The target was a transposase from Salinispora, or possibly one domain of it.

Target sequence: MATHARPRLGLSTVQLCNRMILSARRIITEHWPRVDRCPICGSGWPCPPTETAYDYLATVGQGNWVPPQRAGSRR

Starting nanobody (VHH), numbered sequentially along the chain: QVQLVESGGGLVQAGGSLRLSCAASGRTSSILRVGWFRQAPGKERESVAAIYVEAGITHYADSVKGRFTISRDNSKNTVYLQMNSLKPEDTAVYYCAAKPPFSLPGDEGFAYWGQGTQVTVSS

Predicted starting complex, target first:
């Protein structure tokens, strides 16, 4: 008798949440303005990806997160 | 629902200062950003400044950078706009607006609006 395997294995709720937090933080960091524009989108801050990332962080209670300051000319 | 009430508008001479307040009530925990907008007669409404209320990150229109400062006091659910070095071209009705998460991107996602407060800068 053949039985099908489990339909699929997914991430746990905790694992998915952690991955989405890390992804949102990475997006905010990578899109942070150089001079006064996003280096990926070319637009002013906040660019649409940054908005979506902060939207997600707000829903998980991390809307107060700010990327680490780098030495030199960035704020 | 979220309700927003502006105050602090008035008549001021060029070079003067005003401080606007935006008091929020209702389901204020659903507010991600607060922004100030203005509309002069015969012109389209424009963004002036905005703040992420939890992160404290601010953004300003080029025309007001260095003269206006947006700030918040989350314990009072209030956002402020300090306007210094006012010019006649700053004359407008000023509105505060609030943006919940996962609304439309950009300025179109500001879903809650106050009634507006008049600012008049005389030369």

All structures described here, and all gains and losses in binding, were computed rather than measured.

## Trial 1: E54G

E54G removed the side chain of the binder's Glu54, which lay in CDR2 against the target's Asn64. The prediction was that binding went down relative to the starting design, the first incumbent. The variant could not be placed reliably on the target. Glycine may have cost both the Asn64 contact and some loop rigidity.

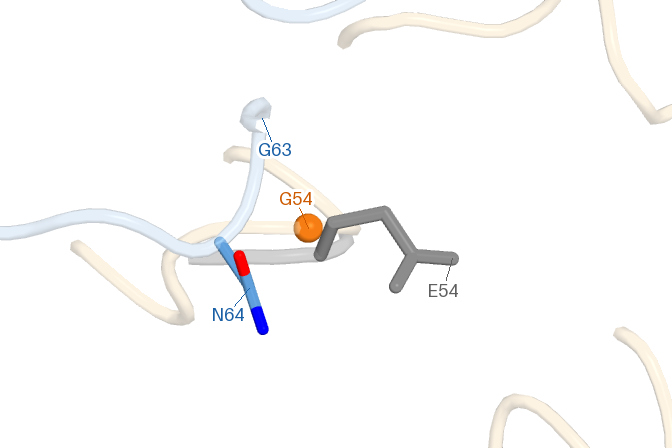
E54G near the target's Gly63 and Asn64, with the old side chain gray, the new one orange and target residues blue. Each close-up shows one of several predicted models, with close polar atoms joined by dashes; only those that persist from model to model count as bonds in the text.

## Trial 2: F102D

F102D introduced an acid into CDR3, where the binder's Phe102 rested on the target's Asp55, Tyr56 and Thr59 and hydrogen-bonded to Asp55 through its backbone. The predicted effect on binding, judged against the incumbent, was a large reduction. No dependable binding geometry emerged. Aspartate probably gave up the ring's broad contact while bringing like charge close to the target's Asp55.

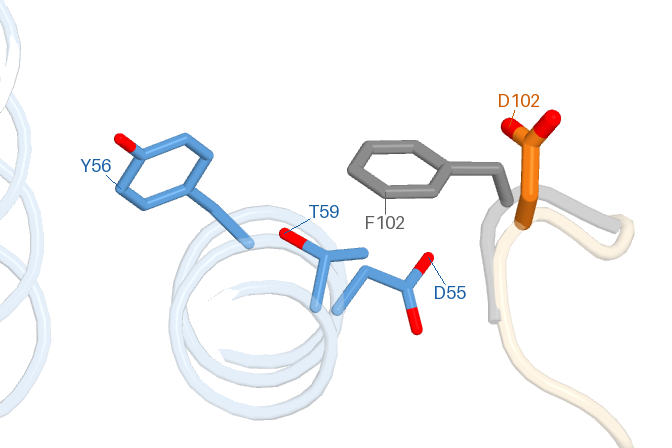
F102D beside the target's Asp55, Tyr56 and Thr59.

## Trial 3: F102R

F102R replaced the same ring, which covered the target's Asp55, Tyr56 and Thr59, with a long, positive side chain. Modelled binding deteriorated, though less than with aspartate.

Arg102 kept the backbone hydrogen bond to the target's Asp55 but none of the packing. The binder's Pro101 also lost its contact with that aspartate, while the binder's Ala55 gained a backbone hydrogen bond to the target's Gly63. A complementary charge was apparently no substitute for the ring's fit against the helix.

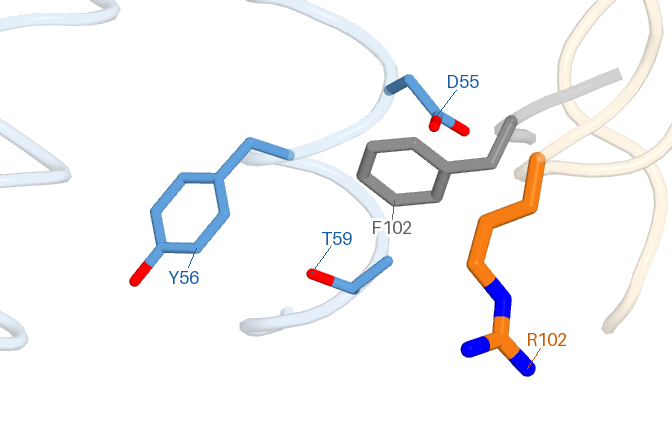
F102R with the target's Asp55, Tyr56 and Thr59.

## Trial 4: I57H

I57H altered the binder's Ile57, a CDR2 residue nestled among the target's Trp32, Trp45, Tyr54 and Val66. Predicted binding strength seemed far lower than for the incumbent. The variant's position on the target was uncertain, but a flat, polar imidazole was probably a poor replacement for a branched hydrocarbon in this hydrophobic cluster.

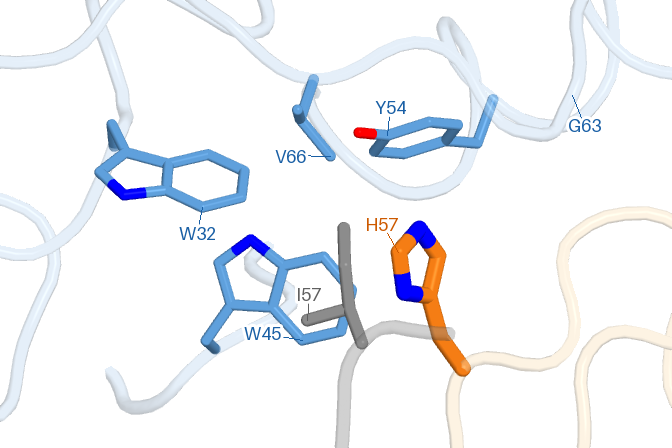
I57H among the target's Trp32, Trp45, Tyr54, Gly63 and Val66.

## Trial 5: R33T

R33T shortened the binder's Arg33 in CDR1, which touched the target's Pro46 and formed a salt bridge with its Glu51. The computed verdict was that binding fell sharply. No trustworthy complex was obtained. Threonine presumably lacked the reach to maintain the Pro46 contact, and it had no charge to offer Glu51.

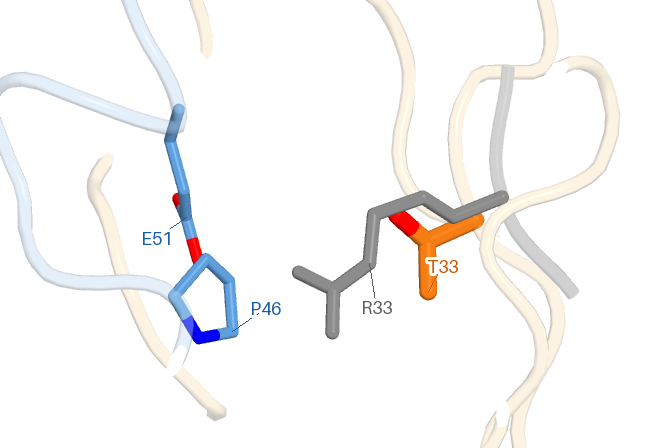
R33T near the target's Pro46 and Glu51.

## Trial 6: P105F

P105F placed an aromatic ring in CDR3, where the binder's Pro105 only grazed the target's Glu51. The predicted effect on binding was an improvement, and the variant became the incumbent.

Phe105 lay against the target's Pro48 and Glu51. Aromatic rings pair well with proline and can cover the hydrocarbon portion of glutamate, so the gain probably came from burying a surface that had been little used. It came despite the loss of a hydrogen bond from the binder's His59 to the backbone of the target's Trp45.

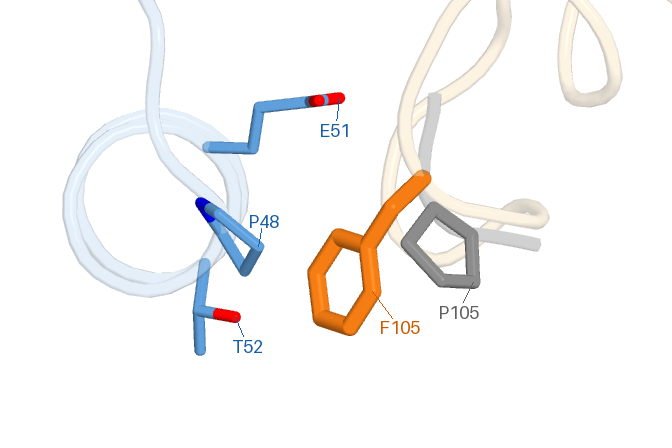
P105F beside the target's Pro48, Glu51 and Thr52.

## Trial 7: E54G

E54G was tried on the incumbent carrying Phe105, in which the binder's Glu54 still leaned on the target's Asn64. Modelled binding deteriorated. Gly54 made only glancing contact with the target's Gly63 and Asn64. The agreement with the first trial suggested that a side chain here helped to seat CDR2 against this target loop, although neither trial showed that it had to be acidic.

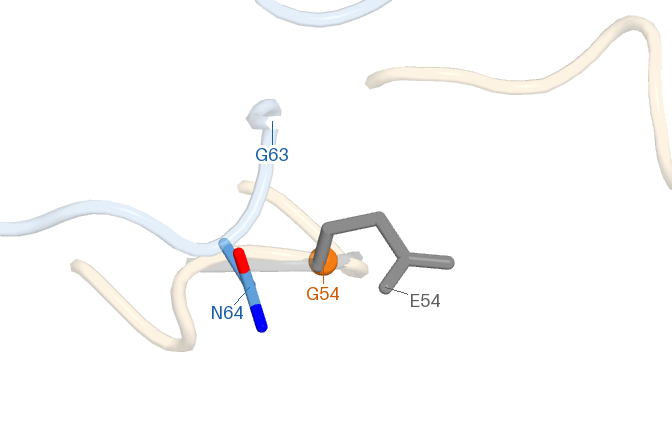
E54G in the Phe105 design, near the target's Gly63 and Asn64.

## Trial 8: L32A

L32A trimmed the binder's Leu32, which sat in CDR1 against the target's Asp55, to a methyl group. The variant's predicted binding strength appeared far below the incumbent's. Its docking was unresolved. Alanine may have been too small to fill the space beside the target helix or to support the binder's own loop.

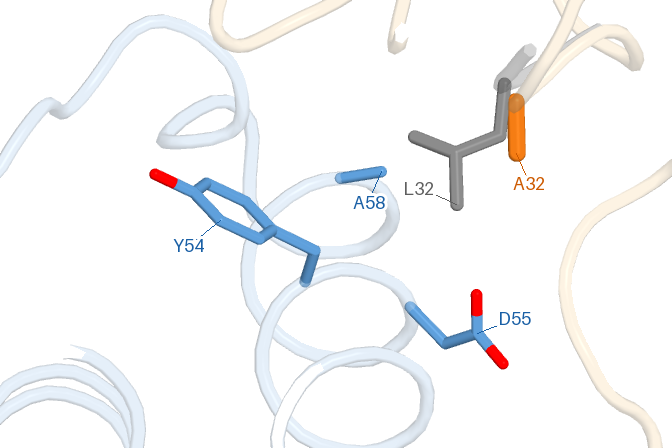
L32A laid onto the earlier design's pose, with the target's Tyr54, Asp55 and Ala58.

## Trial 9: L32H

L32H exchanged the same leucine, in contact with the target's Asp55, for a polar ring. The prediction was that binding dropped steeply. Again the model settled on no convincing arrangement. Histidine can in principle hydrogen-bond to aspartate, but its rigid shape and polarity probably fitted this site badly.

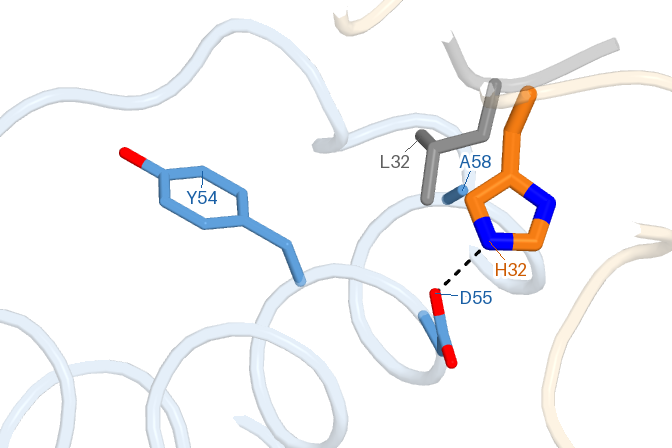
L32H beside the target's Tyr54, Asp55 and Ala58.

## Trial 10: Y52D

Y52D changed the binder's Tyr52, a CDR2 residue that now lay against the target's Trp45 and Tyr54. Judged against the incumbent, the computed effect on binding was a severe reduction. The variant had no well-defined place on the target. A short carboxylate was unlikely to reproduce the aromatic packing and would have been costly to bury among those rings.

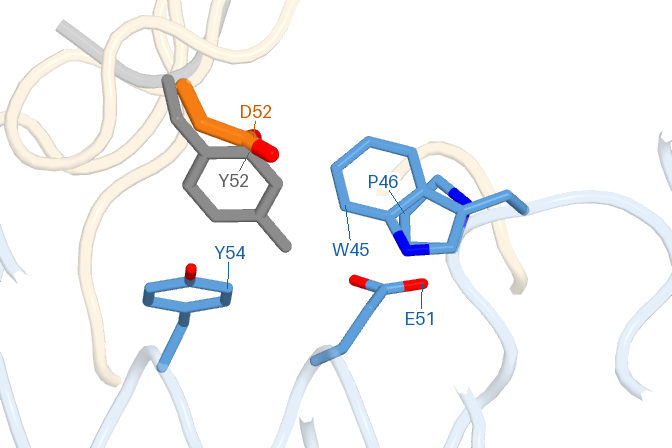
Y52D laid onto the earlier design's pose, with the target's Trp45, Pro46, Glu51 and Tyr54.

## Trial 11: I57E

I57E put a negative charge at the binder's Ile57, which in this incumbent touched the target's Arg75 as well as Trp32, Trp45, Tyr54 and Val66. Predicted binding deteriorated greatly, and the geometry of the complex remained in doubt. Any attraction to the arginine was presumably outweighed by the cost of stripping water from a carboxylate. Together with I57H, the trial pointed to a need for a nonpolar side chain.

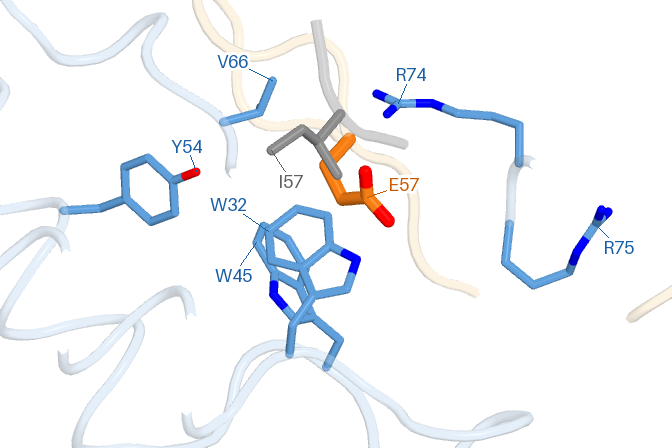
I57E among the target's Trp32, Trp45, Tyr54, Val66, Arg74 and Arg75.

## Trial 12: A55M

A55M lengthened the binder's Ala55, a CDR2 residue set against the target's Asn64. Modelled binding strength seemed much lower than for the incumbent. No reliable bound structure was found. The alanine probably sat so close to the target loop that even a flexible methionine could not be accommodated.

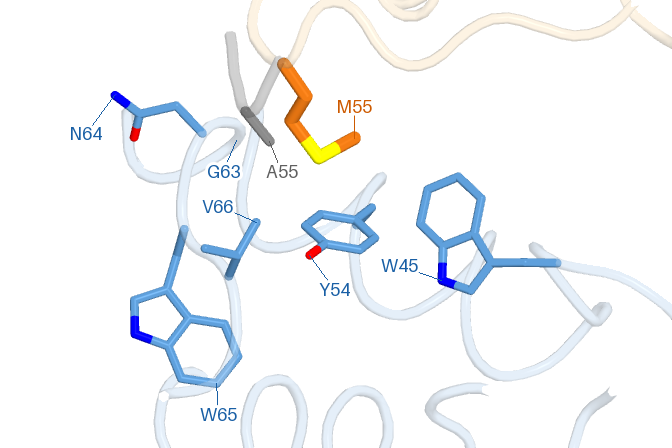
A55M near the target's Trp45, Tyr54 and the stretch from Gly63 to Val66.

## Trial 13: L32V

L32V shortened the binder's Leu32, the CDR1 contact with the target's Asp55, by one carbon. The computed verdict was that binding rose greatly. The variant, carrying both Val32 and Phe105, became the incumbent.

Val32 merely brushed the target's Asp55 and Ala58, so direct contacts did not explain the gain. Taken with L32A and L32H, the result suggested a narrow preference in size and shape. A compact, β-branched side chain may have supported CDR1 better than alanine while crowding the site less than leucine or histidine.

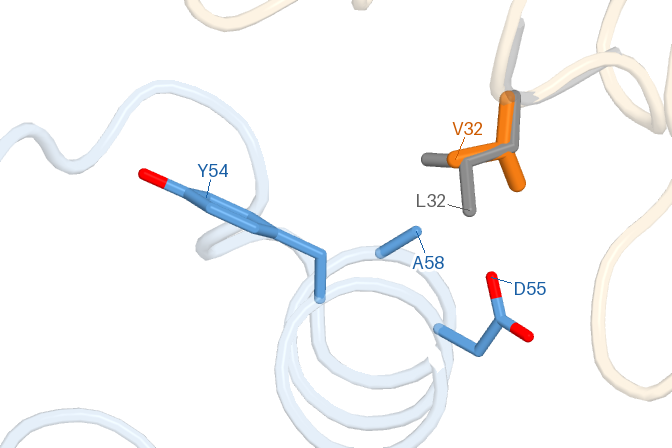
L32V beside the target's Tyr54, Asp55 and Ala58.

## Trial 14: G56P

G56P constrained the CDR2 backbone at the binder's Gly56, which made only faint contact with the target's Arg75. The predicted effect on binding was a large reduction from the incumbent.

Pro56 met the target's Val66, the binder's Glu54 gained a hydrogen bond to the backbone of the target's Gly63, and the binder's Ala55 reached the target's Tyr54. However, the binder's Tyr52 lost its packing against the target's Trp45. Proline cannot adopt many of the backbone angles open to glycine, so it probably reshaped the loop at a cost that the new contacts did not repay.

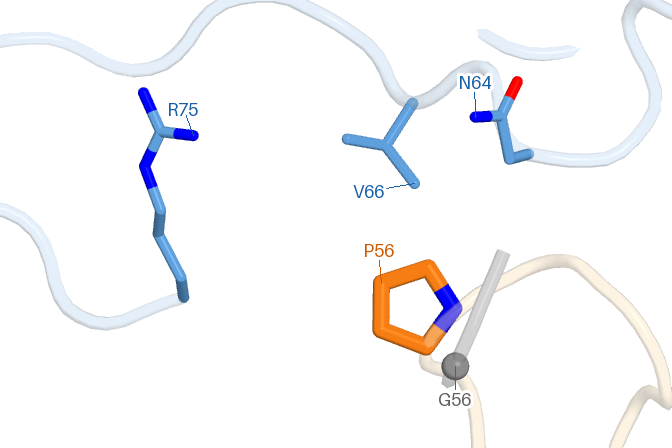
G56P near the target's Asn64, Val66 and Arg75.

## Trial 15: R33W

R33W introduced a bulky indole at the binder's Arg33, which in this incumbent touched the target's Pro46 but no longer showed the salt bridge to Glu51. Modelled binding deteriorated sharply. The variant could not be positioned with any certainty. Considered alongside R33T, this suggested that the site suited arginine's long, flexible shape, and perhaps its charge near the acidic target helix.

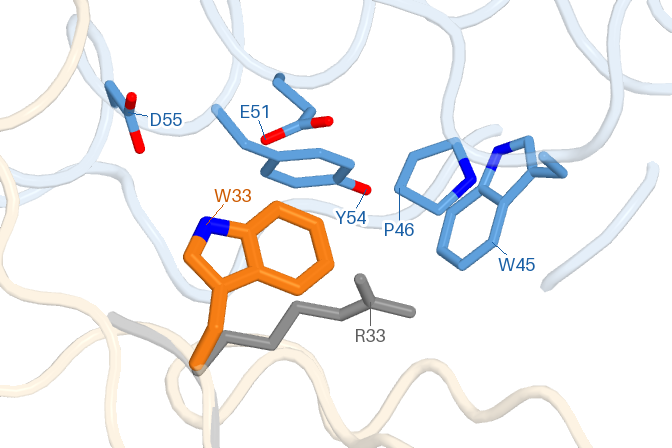
R33W laid onto the earlier design's pose, with the target's Trp45, Pro46, Glu51, Tyr54 and Asp55.

## Trial 16: A55F

A55F added a ring to the binder's Ala55, which lay against the target's Asn64 and now shared a backbone-to-backbone hydrogen bond with its Gly63. Predicted binding strength appeared far below the incumbent's, and no credible complex resulted. As with methionine, the likely cause was crowding where the two backbones approached closely.

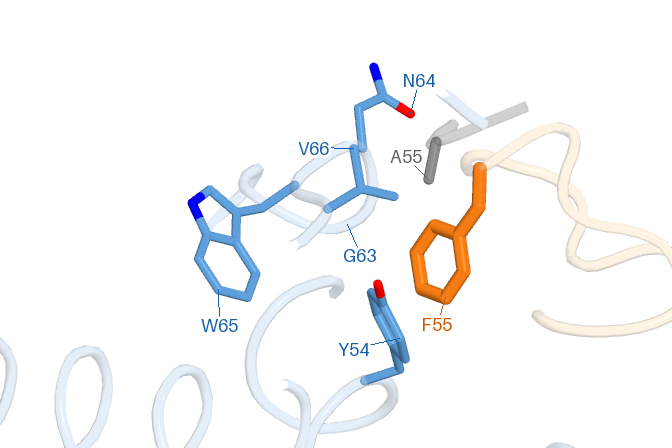
A55F near the target's Tyr54 and the stretch from Gly63 to Val66.

## What the target wanted from a binder

The best design combined P105F and L32V. It was predicted to bind far better than the starting nanobody, and its interface was modelled with confidence.

Final sequence: QVQLVESGGGLVQAGGSLRLSCAASGRTSSIVRVGWFRQAPGKERESVAAIYVEAGITHYADSVKGRFTISRDNSKNTVYLQMNSLKPEDTAVYYCAAKPPFSLFGDEGFAYWGQGTQVTVSS

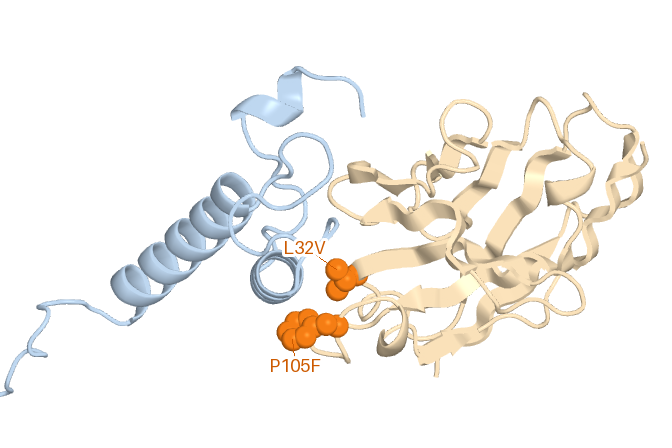
The whole final complex, with the target pale blue, the binder pale orange and the side chains that differ from the start as orange spheres.

In CDR2, the predictions favored an aromatic Tyr52 and a nonpolar Ile57 against the target's hydrophobic cluster around Trp45 and Tyr54, with the binder's His59 also resting on Trp45. Near the target's Gly63 and Asn64, they favored a side chain at binder position 54 and a small alanine at 55, followed by glycine rather than proline at 56.

In CDR3, they favored aromatic rings on the target's helical surface: Phe102 over Asp55, Tyr56 and Thr59, and Phe105 over Pro48 and Glu51. The binder's Lys99 formed a salt bridge with the target's Glu51, its Gly106 backbone hydrogen-bonded to the same residue, and its Pro101 touched the target's Asp55, although none of these binder positions was varied. In CDR1, the preference was for a compact, branched valine at 32 and a long, flexible arginine at 33, against the target's Pro46.

The predictions argued against polar or charged replacements at binder positions 52, 57 and 102, even when an opposite charge lay nearby. They also disfavored bulk at binder position 55, alanine or histidine at 32, and threonine or tryptophan at 33.